The starting design was a nanobody of 117 residues directed at a GNAT family N-acetyltransferase from Paenibacillaceae.

Target: MNVTDLVRHARLVQVTRETLPEVHAMWLEAADWMKSQGINQWIASQLTLEAVDYCYSIGYMFIAKSDGESIGTFFLVKAEPDLWGDEGNQADCAYLHRLVVKRAYAGLGLGYRLLDLAAERLREQNLQVFRLDCMADSPKLNELYRKAGFTFRRRVDGDGWSANLYEKPLN

Starting design: QVQLQESGGGLVQPGGSLRLSCAASGFTYPIHEMRWYRQAPGEEREFVAFIRGASGETNYADSVKGRFTISRDNGKNTLYLQMNSLKPEDTAVYFCVAFVNPGSASWGQGTQVTVSS

Co-folded model of the target and the binder:
């Protein structure tokens, strides 16, 4: 499979209740891989079908496909006040969570492609600001977002965790 | 890691009241939403009520609207369910759940509520 064709052919399919188990499987694969790498971010026992259904009920979930193959997933919400405070209720913003590229397709720049596809979808909805976050101590994710054109806003700390908040204009 | 502990269940007569509590501890991320679910023997778990973290917005299953009130203690991460005008059909094990990072859920062990004359 040509890497250029894989990236070029990637498109979003909006998740339905029928396809929620596929998203769930991708979350569990990502959590298992992170555990094998010593990354204590995603806890598999907390990634239940109820958690996937909760995300489905509050936002918009997508599976990225290329040439009929599912290659990743992400989840978008239009409000995030628990992490962003009052800014998280601004009407023209969207927040990306649970970005996954399947391990079989890792290392091919698909993370950037999925972010571009998400941004394209958000522009179609006339949204103005694209936001996300990651653990402050995750060098690969922080680098990915900076290289994808996101600007650091601030760090939020809690007991045993930290998050760097990022945003990018959509115009 | 997040731990949830329910309490306040028991035996009560029809028309009576109970207040359930759920103490949450060990947070590693902001709580986005907390919910009560219930499950009667031989039945599927059913949604009862939710309360959102930052906004405090609440919602209820139709079967409990006007009788049950979900709330939380400011600053203690304790969830409550005030149950009034209880009916035999409210008999169930009641569970609390916290949705901590979008897509992560932690469940309590449940507390039994029995409504019987």
């Amino acid at each position: 499979m040509n890497v250029t064709d894989l990236v070029r052919h990637a498109r979003l399919v909006q998740v339905t209740r029928e396809t929620l188990p596929e998203v769930h499987a991708m979350w569990l694969e990502a959590a298992d891989w992170m555990k094998s790498q010593g990354i204590n971010q995603w806890i598999a026992s907390q990634l239940t079908l109820e958690a996937v259904d909760y995300c489905y009920s509050i936002g918009y979930m997508f599976i990225a496909k290329s040439d009929g193959e599912s290659i990743g997933t992400f989840f978008l919400v239009k409000a995030e006040p628990d992490l962003w405070g009052d800014e998280g209720n601004q009407a023209d913003c969207a927040y990306l969570h649970r970005l996954v590229v399947k391990r079989a397709y890792a290392g091919l720049g698909l993370g950037y492609r999925l972010l571009d596809l998400a941004a394209e979808r958000l522009r179609e909805q006339n949204l103005q600001v694209f936001r996300l976050d990651c653990m402050a101590d995750s060098p690969k994710l922080n680098e990915l977002y900076r290289k994808a054109g996101f600007t650091f806003r601030r760090r939020v700390d809690g007991d045993g965790w930290s998050a760097n908040l990022y945003e990018k204009p959509l115009n | 890691q997040v731990q949830l502990q329910e309490s306040g269940g028991g035996l009560v007569q029809p028309g009576g009241s109970l207040r359930l509590s759920c103490a949450a501890s060990g947070f590693t991320y902001p709580i986005h939403e907390m919910r009560w679910y219930r499950q009667a023997p031989g039945e599927e778990r059913e949604f009862v009520a939710f309360i959102r973290g930052a906004s405090g917005e609440t919602n209820y299953a139709d079967s409990v609207k006007g009788r049950f009130t979900i709330s939380r203690d400011n600053g203690k991460n304790t969830l409550y369910l005030q149950m009034n005008s209880l009916k035999p059909e409210d008999t169930a094990v009641y569970f609390c759940v916290a949705f901590v990072n979008p897509g992560s859920a932690s469940w309590g062990q449940g507390t039994q509520v029995t409504v019987s004359s």

Residues are numbered sequentially along each chain, not by an antibody scheme. All structures were modelled, and the effects on binding were predicted from those interfaces rather than measured.

The binder's CDR1 lay against target Trp161, Glu80 and Asp82, and its Ala54, in CDR2, met target Pro81 and Asp82. Binder Glu33 and Phe99 rested on target Tyr54, in a helix. In CDR3, Pro102 sat against target strand residues Phe75 and His97, while the loop made hydrogen bonds to target Arg98 and Gln46. This design was the first baseline, the best so far against which a mutant was compared.

## Mutant 1: A105P

In this model, A105P appeared to leave the binder much worse at binding the target, and it was discarded. Binder Ala105 had shared a backbone hydrogen bond with target Gln46; the mutant could not be placed reliably. Proline lacks an amide hydrogen and restricts the backbone, so it may have distorted CDR3.

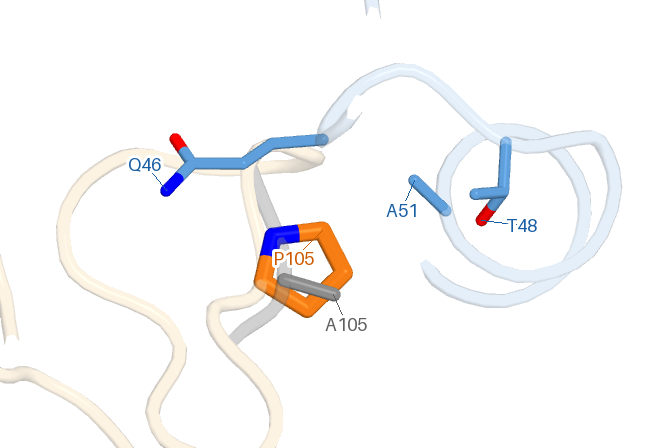
A105P near target Gln46, Thr48 and Ala51, with the old side chain gray, the new one orange and target residues blue. These views use one predicted model apiece and draw its polar contacts as dashes; only those that persist from model to model count as bonds in the text.

## Mutant 2: E33D

Predicted affinity following E33D turned out far lower, so the baseline stood. Binder Glu33 had leaned on target Tyr54, but aspartate gave no dependable pose. The shorter side chain may have fitted poorly among these particular neighbours.

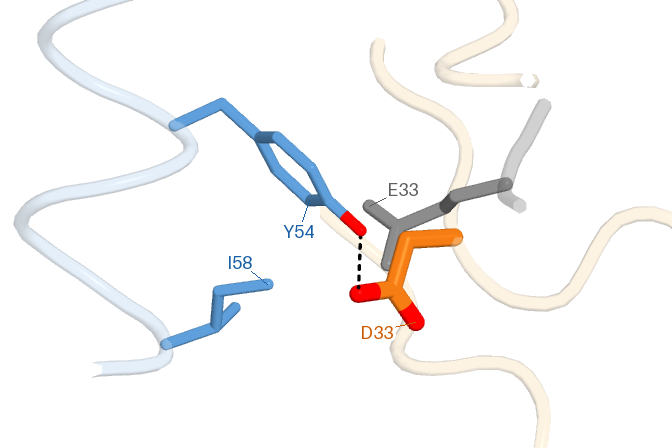
E33D beside target Tyr54 and Ile58.

## Mutant 3: Y29G

Carrying Y29G, the binder was predicted to be much stronger, and it became the baseline. Binder Tyr29 had rested on target Trp161, which glycine only grazed, while binder Ala105 gained contact with target Ala51. Removing the ring probably let CDR1 settle more comfortably.

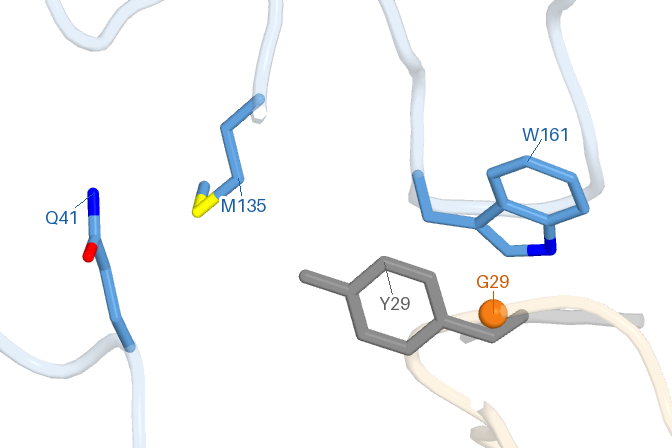
Y29G with target Gln41, Met135 and Trp161.

## Mutant 4: S104I

When S104I was introduced, modelled binding held about steady, and the change was set aside. Binder residue 104 traded a hydrogen bond to target Arg98 for contact with Gln46, which the binder's Gln1 and Val2 also engaged. Binder Phe99 lost target Ala51. Gains and losses apparently cancelled.

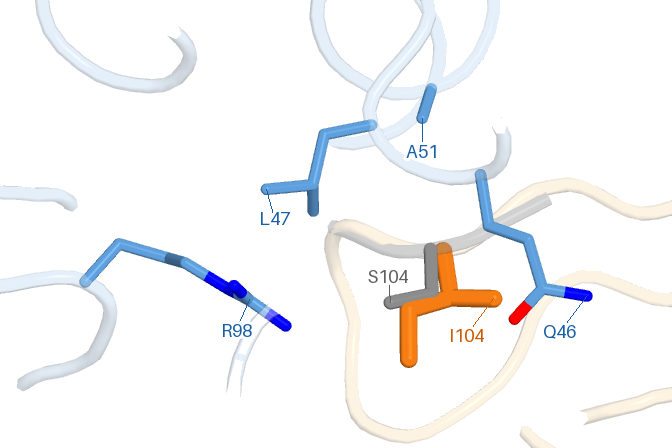
S104I with target Gln46, Leu47, Ala51 and Arg98.

## Mutant 5: G29T+E33G+G103S+S106R

In this model, G29T+E33G+G103S+S106R left the binder far worse at binding, and the set was dropped. No convincing complex emerged. The changes removed the binder side chain resting on target Tyr54 and added bulk near target Trp161, Leu47 and Gln46; any could have contributed.

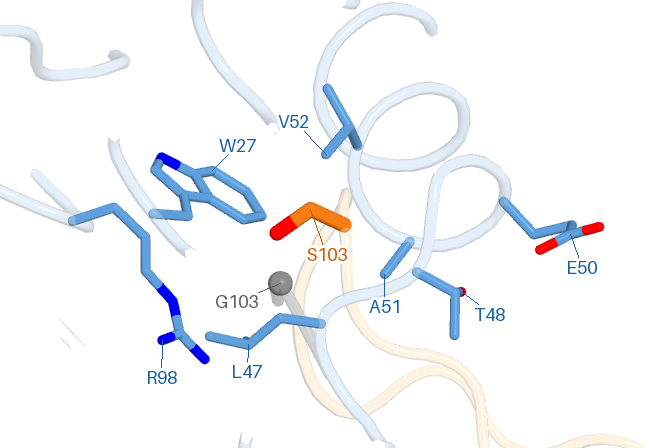
G103S, laid onto the baseline pose, near target Trp27, Leu47, Ala51 and Arg98.

## Mutant 6: F27L+S104I

Computed affinity following F27L+S104I turned out higher, and both changes were kept. Binder Ile104 again met target Gln46, as did the binder's N-terminus, and its Phe99 moved from target Ala51 to Glu50. Since S104I alone had been neutral, F27L probably tipped the balance. Yet Leu27, like the phenylalanine, only brushed the target around Asp159 and Trp161, so its contacts explained little.

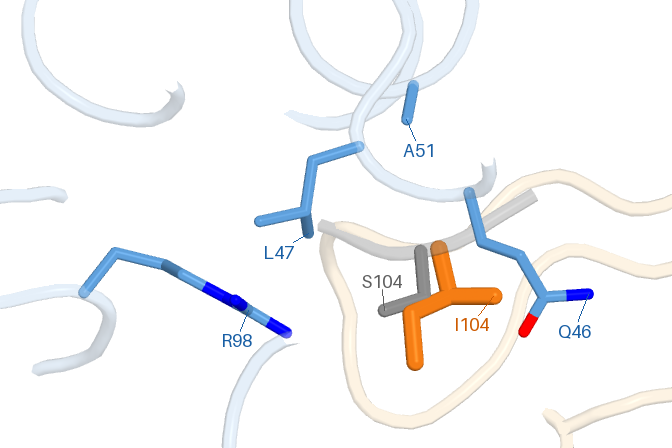
S104I with target Gln46, Leu47, Ala51 and Arg98.

## Mutant 7: P30A+P102G+G103F+A105G

Carrying P30A+P102G+G103F+A105G, the binder was expected to be far weaker, and the baseline stayed. Binder Ala30 kept proline's contacts, and Phe103 took over target Phe75 and His97 from residue 102. However, the backbone hydrogen bonds from 102 to target Arg98 and from 105 to Gln46 vanished, as did binder Trp107's bond to target Glu50. The new ring apparently could not compensate.

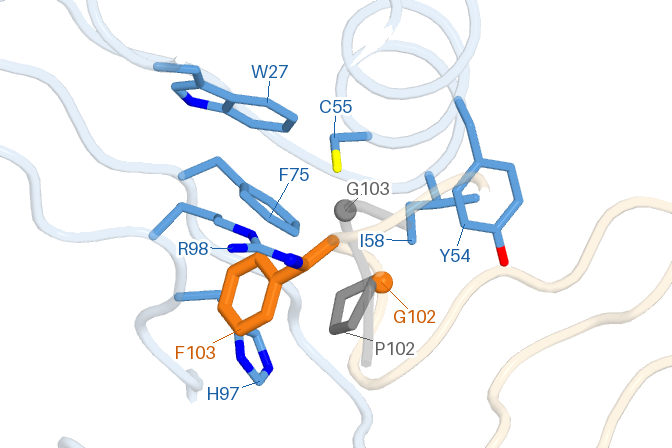
G103F and P102G near target Cys55, Phe75, His97 and Arg98.

## Mutant 8: G29W

When G29W was introduced, predicted binding declined sharply, and glycine was retained. Binder Gly29 had skimmed target Trp161, whereas tryptophan yielded no trustworthy pose. As with tyrosine, a large ring probably crowded this spot.

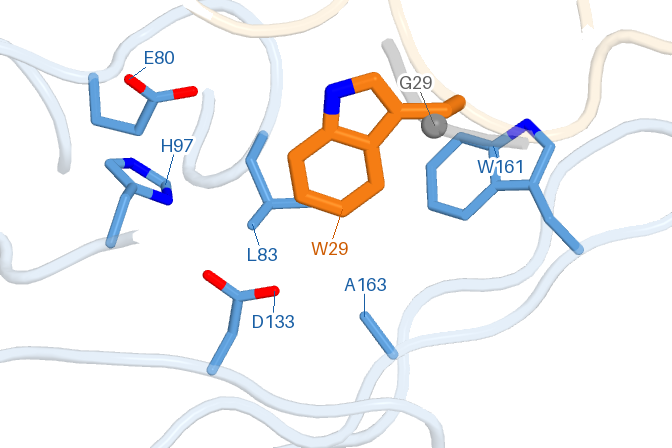
G29W, laid onto the baseline pose, near target Leu83, His97 and Trp161.

## Mutant 9: P30Y+I31V+E33L+F99K

In this model, P30Y+I31V+E33L+F99K made binding much worse, and the mutant was discarded. Its position on the target was uncertain. Binder Pro30 had nestled against target Asp82, Leu83 and Trp161, with Ile31 at the margin, while Glu33 and Phe99 had covered Tyr54. Disturbing both patches was plausibly too much.

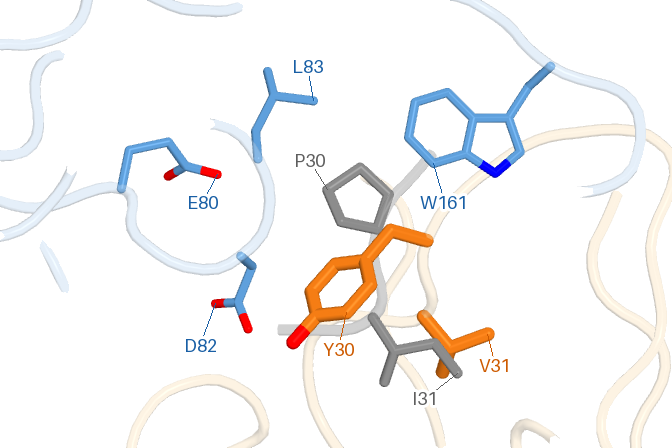
P30Y and I31V, laid onto the baseline pose, near target Asp82, Leu83 and Trp161.

## Mutant 10: T28V+I31N

Predicted affinity following T28V+I31N turned out much lower, so neither change was kept. Binder Thr28 and Ile31 had lightly touched target Trp161 and Asp82; their replacements held no consistent contact. The binder shifted, its Arg35 gaining a salt bridge to target Asp53 while its N-terminus left Gln46. These peripheral residues may have helped position CDR1.

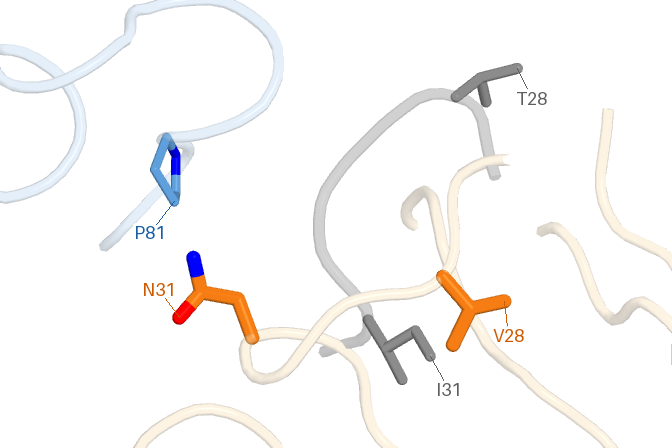
I31N and T28V with target Pro81, the old binder laid onto the new pose.

## Mutant 11: E33D+R35F+P102K+A105L

Carrying E33D+R35F+P102K+A105L, the binder was predicted to be stronger, and it became the baseline. Binder Asp33 hydrogen-bonded to target Tyr54, and Phe35 pressed on that ring, which arginine had scarcely reached. Binder Lys102 kept proline's contacts, added target Val77 and formed a salt bridge with Glu80; lysine suits such a site, with a hydrocarbon stem and a charged tip.

Binder Leu105 lay against target Glu50 and Ala51, giving up the backbone bond to Gln46. The binder's His32 switched from target Glu80 to Asp82, and its Phe99 reached Cys55 and Ile58. No single change could be credited, but E33D, harmful alone, evidently depended on its company.

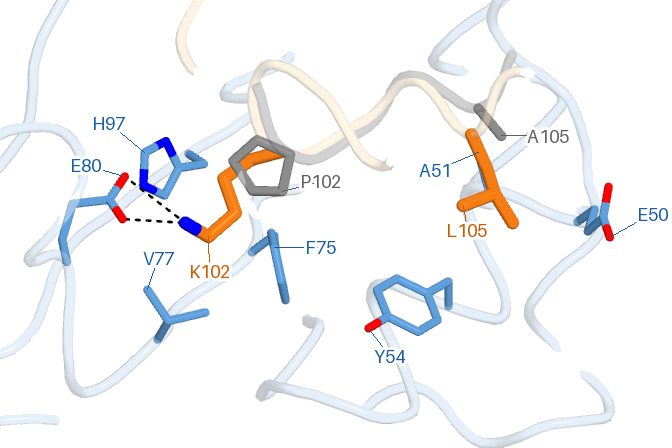
P102K and A105L with target Glu50, Ala51, Phe75, Val77, Glu80 and His97.

## Mutant 12: D33Y+F99I

When D33Y+F99I was introduced, computed binding fell steeply, and the pair was dropped. Both binder residues still touched target Tyr54, but Tyr33 lacked the hydrogen bond and Ile99 missed Cys55 and Ile58. Binder Phe35, Lys102 and Leu105 also lost contacts, suggesting a wider loosening.

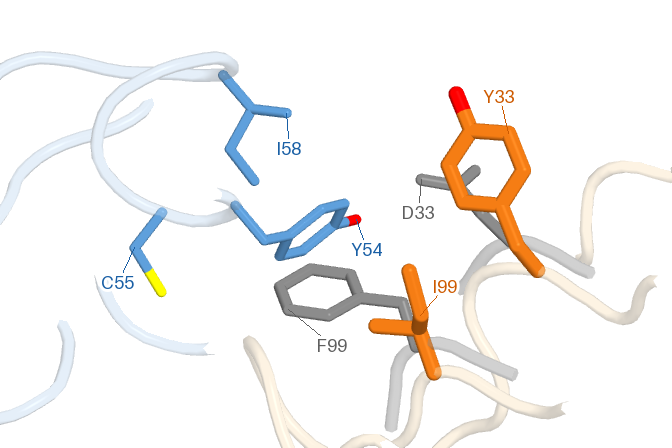
F99I and D33Y with target Tyr54, Cys55 and Ile58.

## Mutant 13: G29Y+D33E

In this model, G29Y+D33E appeared to leave the binder far worse at binding, so the baseline stood. Binder Glu33 preserved aspartate's interactions with target Tyr54. Tyr29, however, lost the backbone hydrogen bond that glycine now made to target Trp161, and only grazed that residue and Met135. Given the earlier results there, tyrosine was the likelier cause.

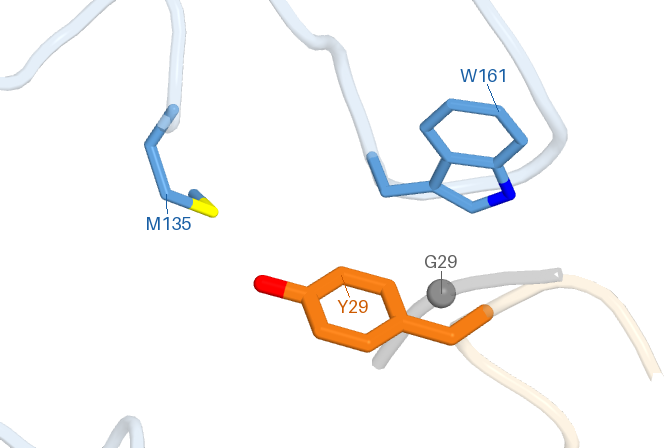
G29Y beside target Met135 and Trp161.

## Mutant 14: P30Y+D33L+A54S+I104G

Modelled affinity following P30Y+D33L+A54S+I104G turned out far lower, and the set was discarded. No reliable pose was found. Leucine could not reproduce binder Asp33's hydrogen bond to target Tyr54, and glycine removed the side chain against Gln46. Larger residues at binder positions 30 and 54 may also have crowded target Asp82.

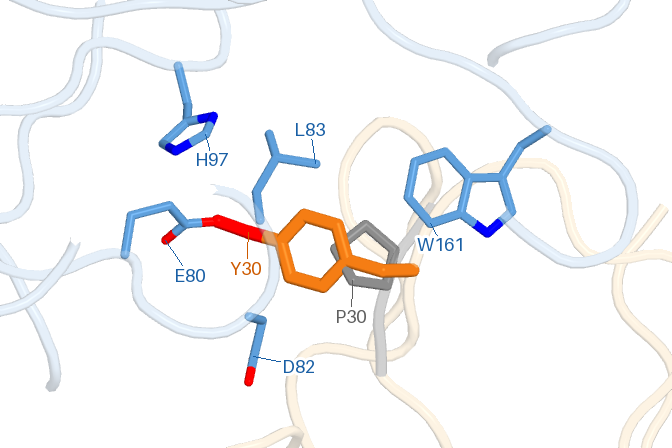
P30Y near target Glu80, Asp82, Leu83 and Trp161.

## Mutant 15: T28L+P30E+K102E+I104L

Carrying T28L+P30E+K102E+I104L, the binder was predicted to be much weaker, and the baseline remained. The complex could not be modelled with confidence. Glutamates at binder positions 30 and 102 would have faced target Asp82 and Glu80, making repulsion plausible, although the leucines near Trp161 and Gln46 could also have mattered.

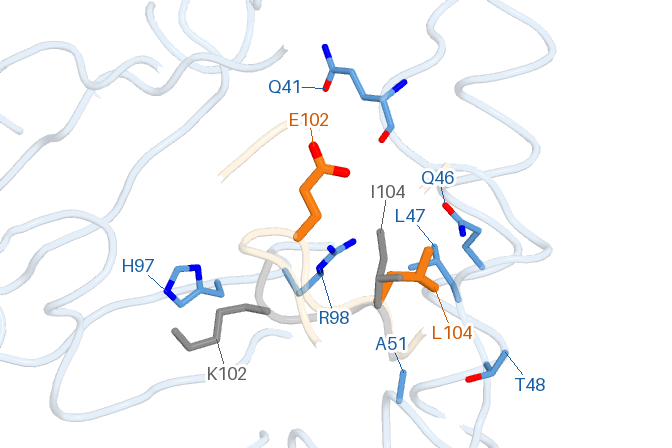
K102E and I104L, laid onto the baseline pose, near target Gln46, His97 and Arg98.

## Mutant 16: N101Q

When N101Q was introduced, predicted binding was essentially unchanged, and asparagine was retained. Either binder residue hydrogen-bonded to target Arg98 through its backbone, which probably made the extra side-chain length unimportant.

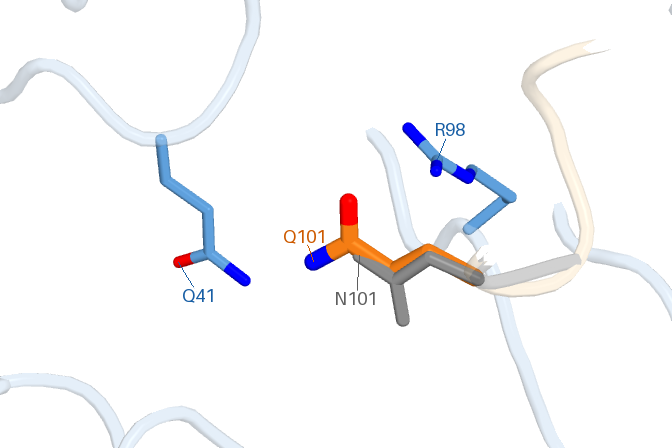
N101Q with target Gln41 and Arg98.

## The final design

The best design was mutant 11, carrying F27L+Y29G+E33D+R35F+P102K+S104I+A105L. It was predicted to bind far better than the starting design, through a confidently modelled interface.

Final design: QVQLQESGGGLVQPGGSLRLSCAASGLTGPIHDMFWYRQAPGEEREFVAFIRGASGETNYADSVKGRFTISRDNGKNTLYLQMNSLKPEDTAVYFCVAFVNKGILSWGQGTQVTVSS

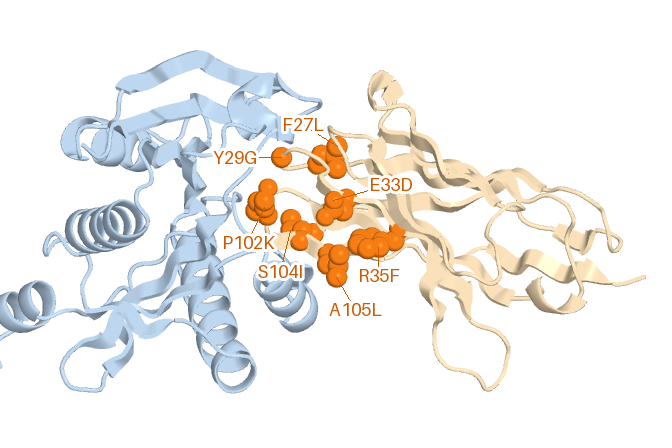
The whole final complex, with the target pale blue, the binder pale orange and side chains that differ from the start as orange spheres.

The predictions favored glycine at binder position 29, bringing the backbone to target Trp161, and compact Pro30 and Ala54 beside target Asp82. Around target Tyr54 they favored an acidic hydrogen-bonding partner at binder position 33, with phenylalanines at 35 and 99. Binder Lys102 suited target Phe75, Val77, His97 and Glu80, while aliphatic residues at 104 and 105 covered target Gln46, Glu50 and Ala51. Most of these preferences emerged in combinations, so their individual weights remained uncertain.

The predictions disfavored large rings at binder position 29, proline at 105, and aspartate at 33 without accompanying changes. Less directly, they argued against tyrosine at 30, replacing Phe99, and negative charge facing target Glu80 and Asp82.